# Side-chain preferences of a nanobody against an anti-sigma factor antagonist

The target is a bacterial anti-sigma factor antagonist: MNIETKSEGSIHIFIVSGDVDLKSSPQLRQKLQEALKSKPSGLLIDLKACPYIDSSGIATLVEALQTLRSTNGKMAIASPSQRVKDIFEIAHLDGIFPMFPSYETAIASLK

The starting binder is a nanobody (VHH): QVQLQESGGGLVQAGGSLRLSCAASGQLSEGSIMGWFRQAPGKEREFVALIFQDVPITYYADSVQGRFTISRDNAETTVYLQMNSLKPEDTAVYYCAAILFENGESPKLYKYWGQGTQVTVSS

Here is the predicted structure of the unmutated complex.
Amino acid sequence: MNIETKSEGSIHIFIVSGDVDLKSSPQLRQKLQEALKSKPSGLLIDLKACPYIDSSGIATLVEALQTLRSTNGKMAIASPSQRVKDIFEIAHLDGIFPMFPSYETAIASLK
Amino acid sequence: QVQLQESGGGLVQAGGSLRLSCAASGQLSEGSIMGWFRQAPGKEREFVALIFQDVPITYYADSVQGRFTISRDNAETTVYLQMNSLKPEDTAVYYCAAILFENGESPKLYKYWGQGTQVTVSS
């Protein structure tokens, strides 16, 4: 798994390539925790190149979302595959993670 | 292959507390998610709380946040729901659920339900 990070104002952007699972989610968690220290106004998680996420990956995103909400920030998920969307639905988390078909629509939701 | 057995339901006065238990038997995979759902008469089943087996992370529906606590026994595959400050609106059948991530060439998700336990909150 590879993670590219960048910023647009107080929005932090994470471009994830590869699966987010038990072996890879600690790396994502560490980067999210570091970004959350600055109390960003938004986090964008780009999953365009992420074919699969398991419970550890879901837990990582839930933790980040809860921390972000405590400081009134927003999260947006960009370009999840149908498989990734289905996983969120089964876990009953599709209603709490705003998901967008593109990076452009996701970044716009955070502004 | 997974069986879930809820217990701890009953009748309680508004403002009271109950603790539900969900014992899982059978083969739970690592990384399972467990949770509680509820169904009031004439309504659809709704989400209450989730807990992740491998990490100390929980998530709650807005309607129960701050009043309910989901937890698990570290030595066993038992999940609890501590319900405080109960309201008549919390009256429902409470279901335990498990979401398992099957590893292999074609990973799948399975959702299992318990039989439910009745919680009745009188005003």

The site is largely helical. The binder's CDR2 lies along target Ile58, Ala59, Val62 and Glu63, while CDR3 covers target Ile87, Ile90 and Ala91 and the loop around Tyr52. CDR1 meets target Ser55, and the framework touches target His92. Numbering is sequential along each chain and follows no antibody scheme. All structures and outcomes here are computed by a predictive model, and none is measured in an assay.

## The helical face

The variant Ile57→Leu, in CDR2, shows no appreciable change in predicted affinity. Both isomers lie against target Ala59 and Glu63. Leucine also reaches target Val62, and binder Ile33 picks up target Ile58, but these additions bring no clear benefit. The starting design remains the running best.

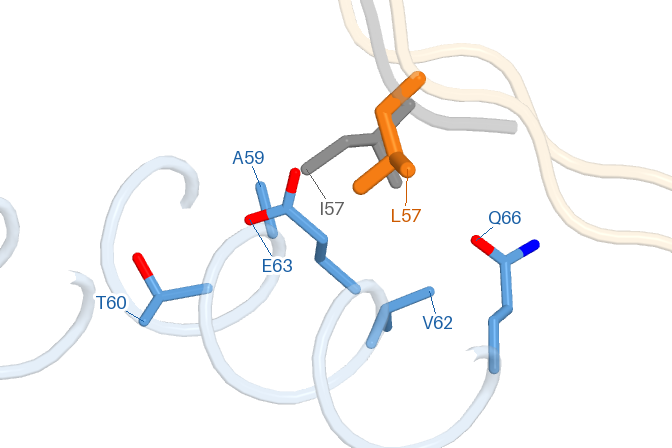
Ile57→Leu beside target Ala59, Val62 and Glu63, with the old side chain gray, the new one orange and the target's residues blue. The close-ups each come from a single predicted structure, whose polar contacts are dashed; some don't hold up in repeat predictions, and the text doesn't count them.

Predicted binding after Ile99→Tyr and Leu109→Gly, both in CDR3, is far worse than that of the running best. Ile99 originally rests on target Ala91, and Leu109 on target Ile87 and Ile90; the variant cannot be placed reliably on the target. Tyrosine may crowd the interface, and glycine strips away a hydrophobic side chain, but their effects cannot be separated.

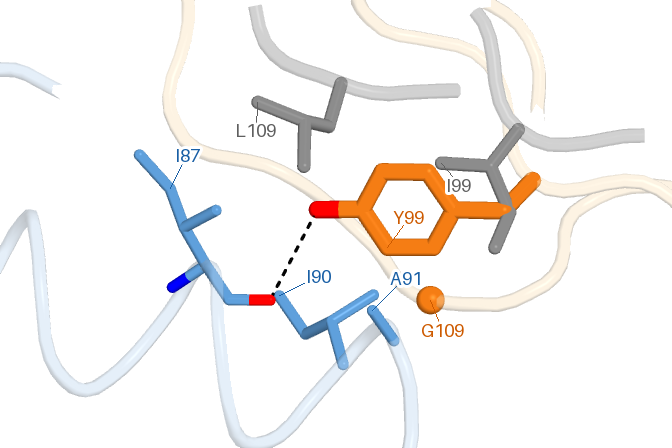
Ile99→Tyr and Leu109→Gly near target Ile87, Ile90 and Ala91.

According to the model, Val55→Ala with Ile57→Tyr, both in CDR2, probably lowers affinity sharply. Valine only grazes target Ala59, and alanine makes no stable contact. Tyrosine keeps the contacts with target Ala59 and Glu63 and adds a hydrogen bond to the latter, while binder Phe101 loses target Ile87. The new bond evidently does not offset the cost of the pair.

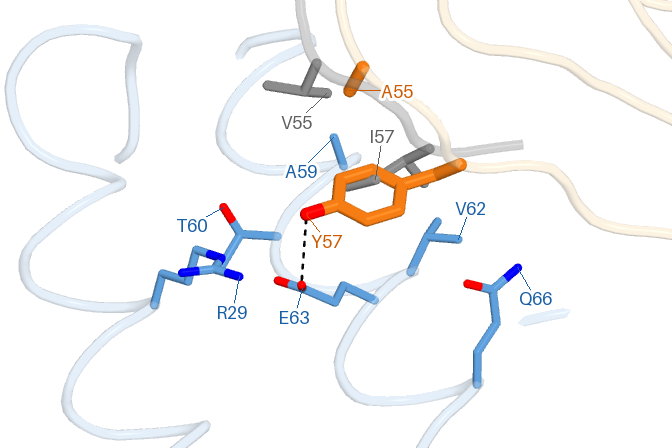
Ile57→Tyr and Val55→Ala near target Ala59, Val62 and Glu63.

With Gly31→Asn in CDR1 and Tyr59→Lys in CDR2 installed, the design is expected to be a far inferior binder. The backbone of Gly31 originally hydrogen-bonds to target Ser55, and Tyr59 covers target Val62 and Ile96. No dependable pose emerges for the variant. Asparagine could restrict the backbone, or lysine could bring charge to a nonpolar surface near target Arg69.

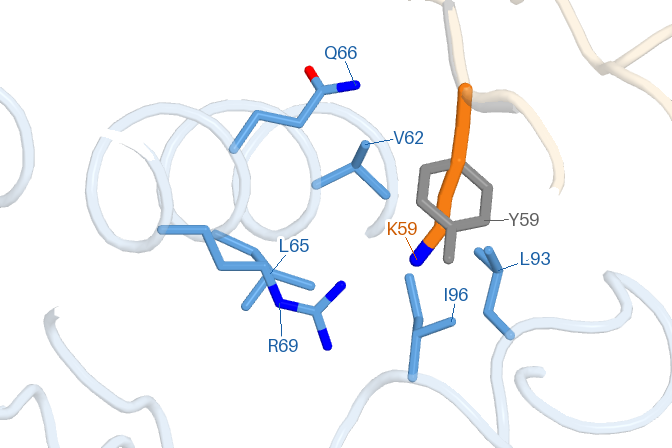
Tyr59→Lys, laid onto the earlier design's pose, near target Val62, Arg69 and Ile96.

## Around target Tyr52 and Ala59

Following Pro107→Arg in CDR3, computed affinity increases relative to the running best. Proline sits against target Tyr52, with a backbone hydrogen bond to target Arg83. Arginine retains the Tyr52 contact and forms salt bridges with target Asp19 and Asp21. Its long, positively charged side chain reaches acidic groups that proline cannot, which probably explains the gain. This design becomes the running best.

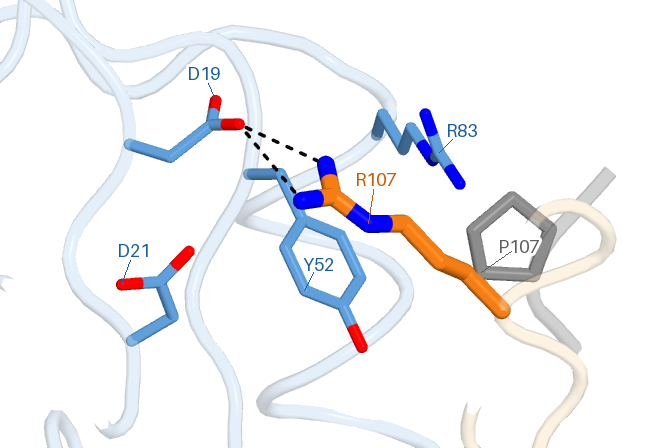
Pro107→Arg among target Asp19, Asp21, Tyr52 and Arg83.

The variant combining Phe52→Ser in CDR2 with Arg107→Ser shows a large loss in predicted affinity. Phe52 normally covers target Ile58, Ala59 and Val62, and Arg107 supplies the new salt bridges. Serine can replace neither the ring's surface nor the charge, and the modelled complex becomes uncertain. Either loss could be responsible.

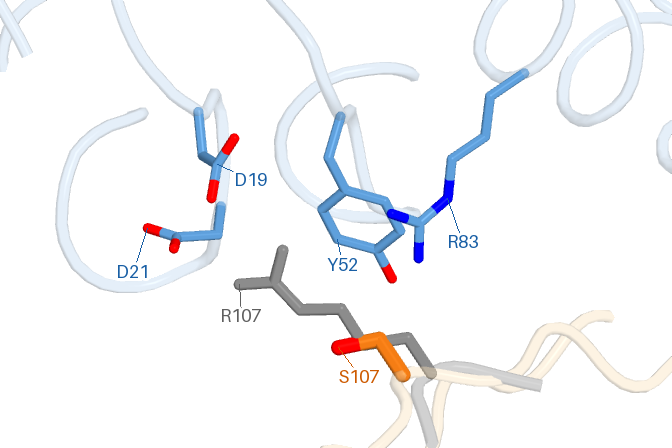
Arg107→Ser near target Asp19, Asp21 and Tyr52.

Predicted binding after Ile57→Leu and Leu109→Val is better than that of the running best. Position 57 touches target Ala59, Val62 and Glu63 both before and after, and position 109 stays on target Ile87 and Ile90, so the contacts do not explain the gain. Leu57 alone was neutral earlier, but that was before Arg107, and Val109 is never tested alone. Both mutations are carried forward.

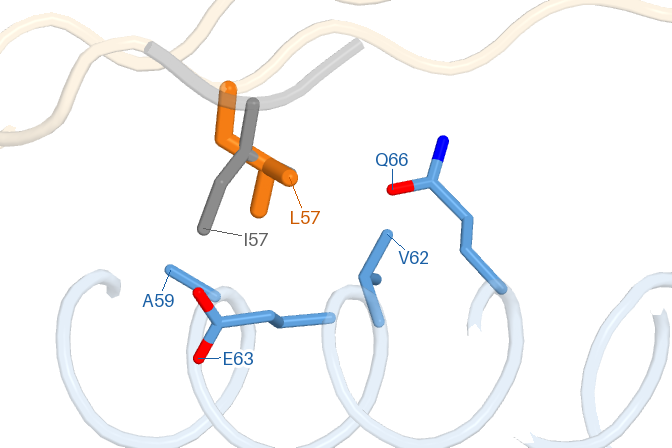
Ile57→Leu beside target Ala59, Val62 and Glu63.

According to the model, Asp54→Thr in the binder's CDR2 probably does little to affinity. Aspartate only brushes target Ser55, and threonine brushes target Ser55 and Ser56. The position seems too peripheral for its charge to matter much, and the running best keeps aspartate.

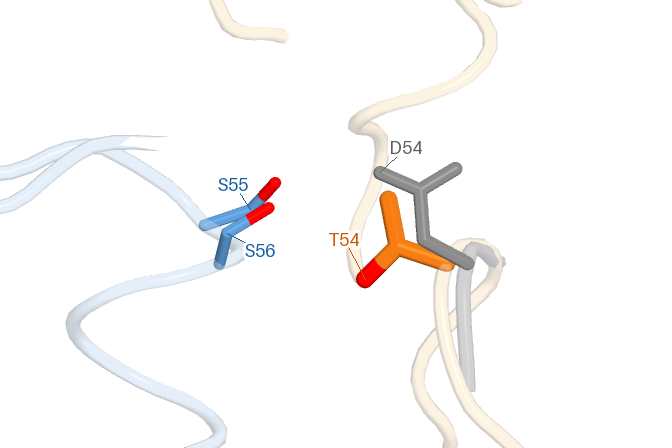
Binder Asp54→Thr near target Ser55 and Ser56.

## The surface beneath CDR3

With Phe52→Tyr and Phe101→Ile installed, the design is expected to be a much poorer binder. Tyrosine stays on target Ala59 and Val62, and isoleucine on target Asp54, Ser55 and Ile87, but both lose the contact that each phenylalanine makes with target Ile58. Binder Glu102 gains a backbone hydrogen bond to target Tyr52. Uncovering Ile58 is a plausible cause, though neither mutation can be singled out.

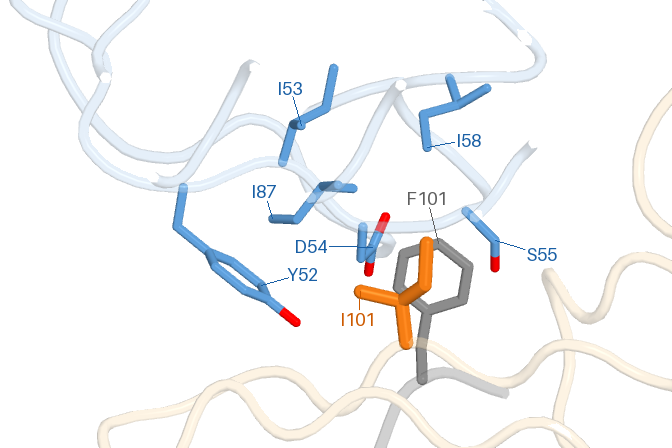
Phe101→Ile near target Asp54, Ser55, Ile58 and Ile87.

Following Phe101→Lys, computed affinity decreases steeply. Lysine forms a salt bridge with target Asp54 but gives up the ring's packing against that residue and target Ser55, Ile58 and Ile87. This single mutation suggests that broad nonpolar coverage is worth more here than a charge pair.

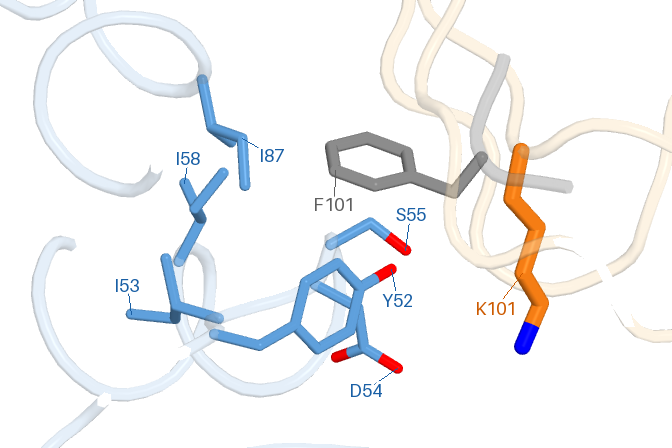
Phe101→Lys near target Asp54, Ser55, Ile58 and Ile87.

The variant combining Leu57→Phe and Phe101→Leu shows a large loss in predicted affinity. Phe57 keeps target Glu63 but leaves Ala59 and Val62, while Leu101 keeps target Asp54 and Ser55 but leaves Ile58 and Ile87. Binder Ile33 also loses target Ile58, and binder Tyr59 loses target Leu65. Both new side chains are hydrophobic, so shape appears to matter, whichever bears more of the cost.

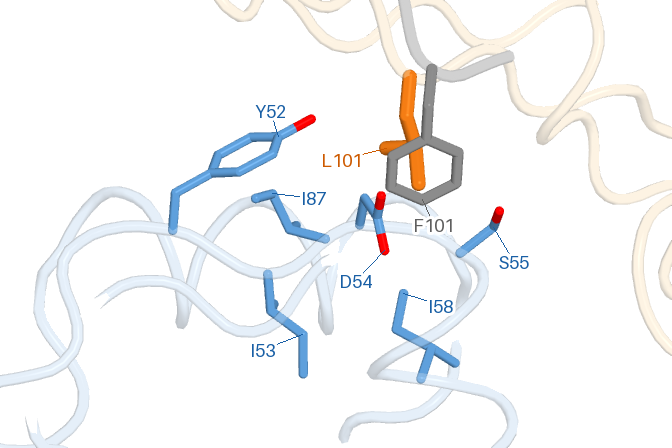
Phe101→Leu near target Asp54, Ser55, Ile58 and Ile87.

Predicted binding after Val109→Tyr is worse than that of the running best. Tyrosine occupies the same patch as valine, on target Ile87 and Ile90. Nearby, binder Arg107 gains packing against target Pro51 and Arg83 but loses the backbone hydrogen bond it makes to Arg83 in the running best. The bulkier ring may be displacing the loop.

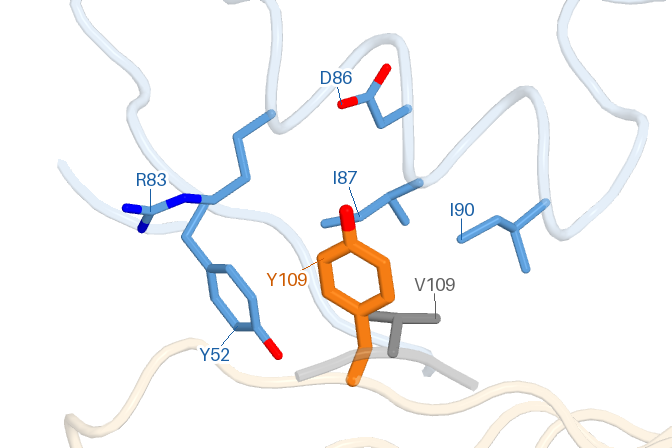
Val109→Tyr near target Arg83, Ile87 and Ile90.

## CDR2 and the helix bearing target Val62

According to the model, Leu57→Gly with Tyr59→Arg probably lowers affinity greatly. Glycine abandons leucine's contacts with target Ala59, Val62 and Glu63. In the running best, Tyr59 spans target Val62, Leu65, Gln66 and Ile96 and hydrogen-bonds to target Arg69. Arginine retains only Val62 and Ile96 and brings a like charge close to Arg69. Lost packing and repulsion may both contribute.

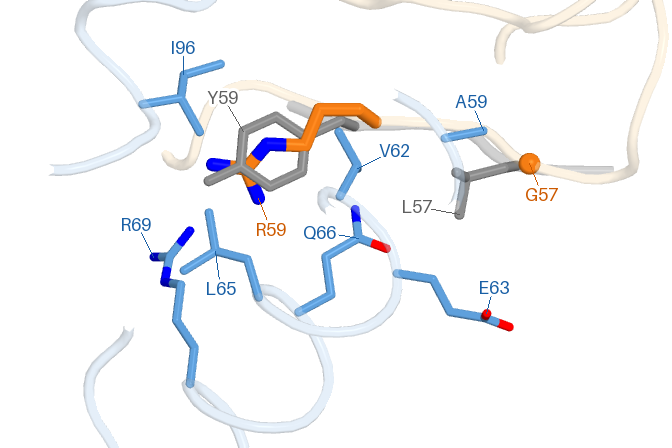
Tyr59→Arg and Leu57→Gly along target Ala59, Val62, Glu63, Arg69 and Ile96.

With Tyr59→Leu installed, the design is expected to be a roughly equivalent binder. Of tyrosine's contacts, leucine keeps only target Ile96. Binder Trp113 loses target His92, and binder Arg107 gains packing on target Arg83. The contacts do not explain this tolerance, but the ring and its hydrogen bond appear dispensable. Tyrosine stays in the running best.

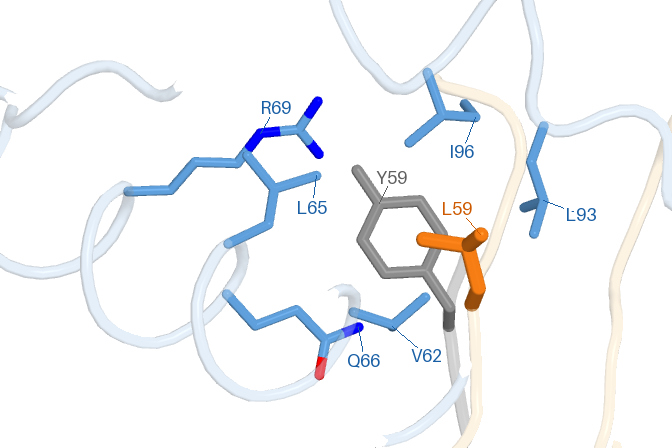
Tyr59→Leu near target Val62, Leu65, Arg69 and Ile96.

Following Leu57→Tyr, computed affinity decreases. Tyrosine hydrogen-bonds to target Arg29 and Glu63 and still touches target Ala59 and Glu63, but no longer reaches target Val62. Exposed hydrogen bonds compete with water and may not repay a poorer fit against the helix. The result agrees with the earlier designs carrying a ring here.

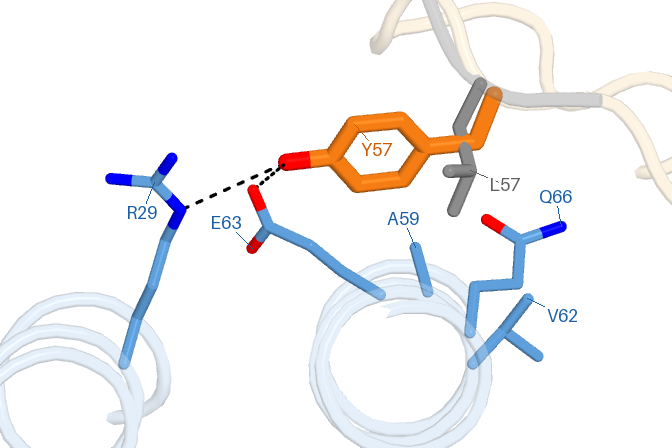
Leu57→Tyr near target Arg29, Ala59, Val62 and Glu63.

## The loop at target His92

The variant Lys111→Ile, in CDR3, shows a gain in predicted affinity. Lysine touches target Ile90 and hydrogen-bonds to its backbone and to target His92, whereas isoleucine nestles against target Ile90, Ala91 and His92. Elsewhere, the backbone of binder Tyr60 gains a hydrogen bond to target Arg69. Binder Ile33 loses target Ile58, binder Phe101 loses target Ile87, and binder Arg107 loses its backbone bond to target Arg83. The mostly nonpolar patch probably suits a branched hydrocarbon better than a charged amine, and the mutation is kept.

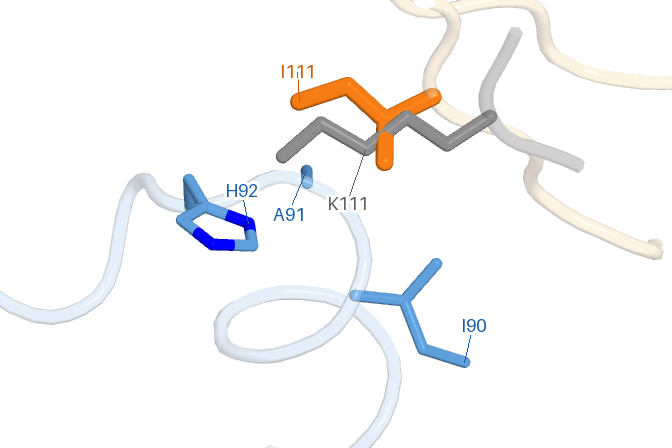
Lys111→Ile against target Ile90, Ala91 and His92.

## What the target asks of a binder

The best design overall carries Ile57→Leu, Pro107→Arg, Leu109→Val and Lys111→Ile. It is predicted to bind far better than the starting design, with a confidently modelled interface.

Its sequence is: QVQLQESGGGLVQAGGSLRLSCAASGQLSEGSIMGWFRQAPGKEREFVALIFQDVPLTYYADSVQGRFTISRDNAETTVYLQMNSLKPEDTAVYYCAAILFENGESRKVYIYWGQGTQVTVSS

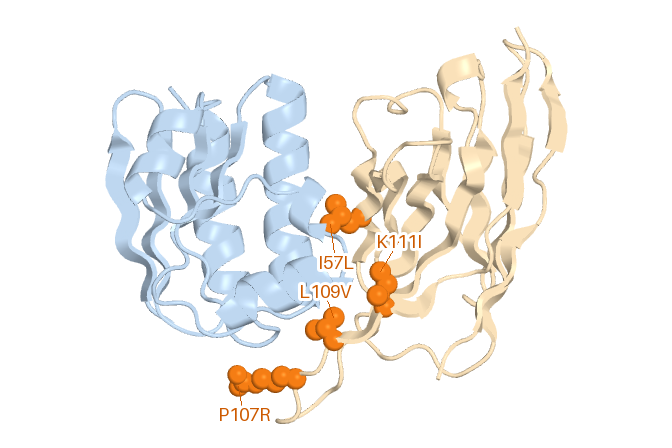
The whole final complex, with the target pale blue, the binder pale orange and the side chains that differ from the start as orange spheres.

The predictions favor a hydrophobic core of well-matched shapes. Binder Phe52 and Phe101 cover target Ile58 and its neighbors, and every design replacing either fares far worse, although only position 101 is changed alone. Aliphatic side chains suit the surrounding positions: leucine at 57 against target Ala59 and Val62, isoleucine at 99 against target Ala91 and Leu93, valine at 109 against target Ile87 and Ile90, and isoleucine at 111 against target Ile90, Ala91 and His92.

At the edge, the predictions favor arginine at binder position 107, which pairs with target Asp19 while resting on target Tyr52. Binder position 59 accepts tyrosine or leucine, and position 54 accepts aspartate or threonine.

They disfavor tyrosine at binder positions 57 and 109 and lysine at 101. Evidence from paired mutations also cautions, less firmly, against a positive charge at binder position 59, near target Arg69, and against paring hydrophobic contacts down to glycine or serine. On this surface, a new hydrogen bond or salt bridge is not expected to help if it displaces well-fitted nonpolar packing.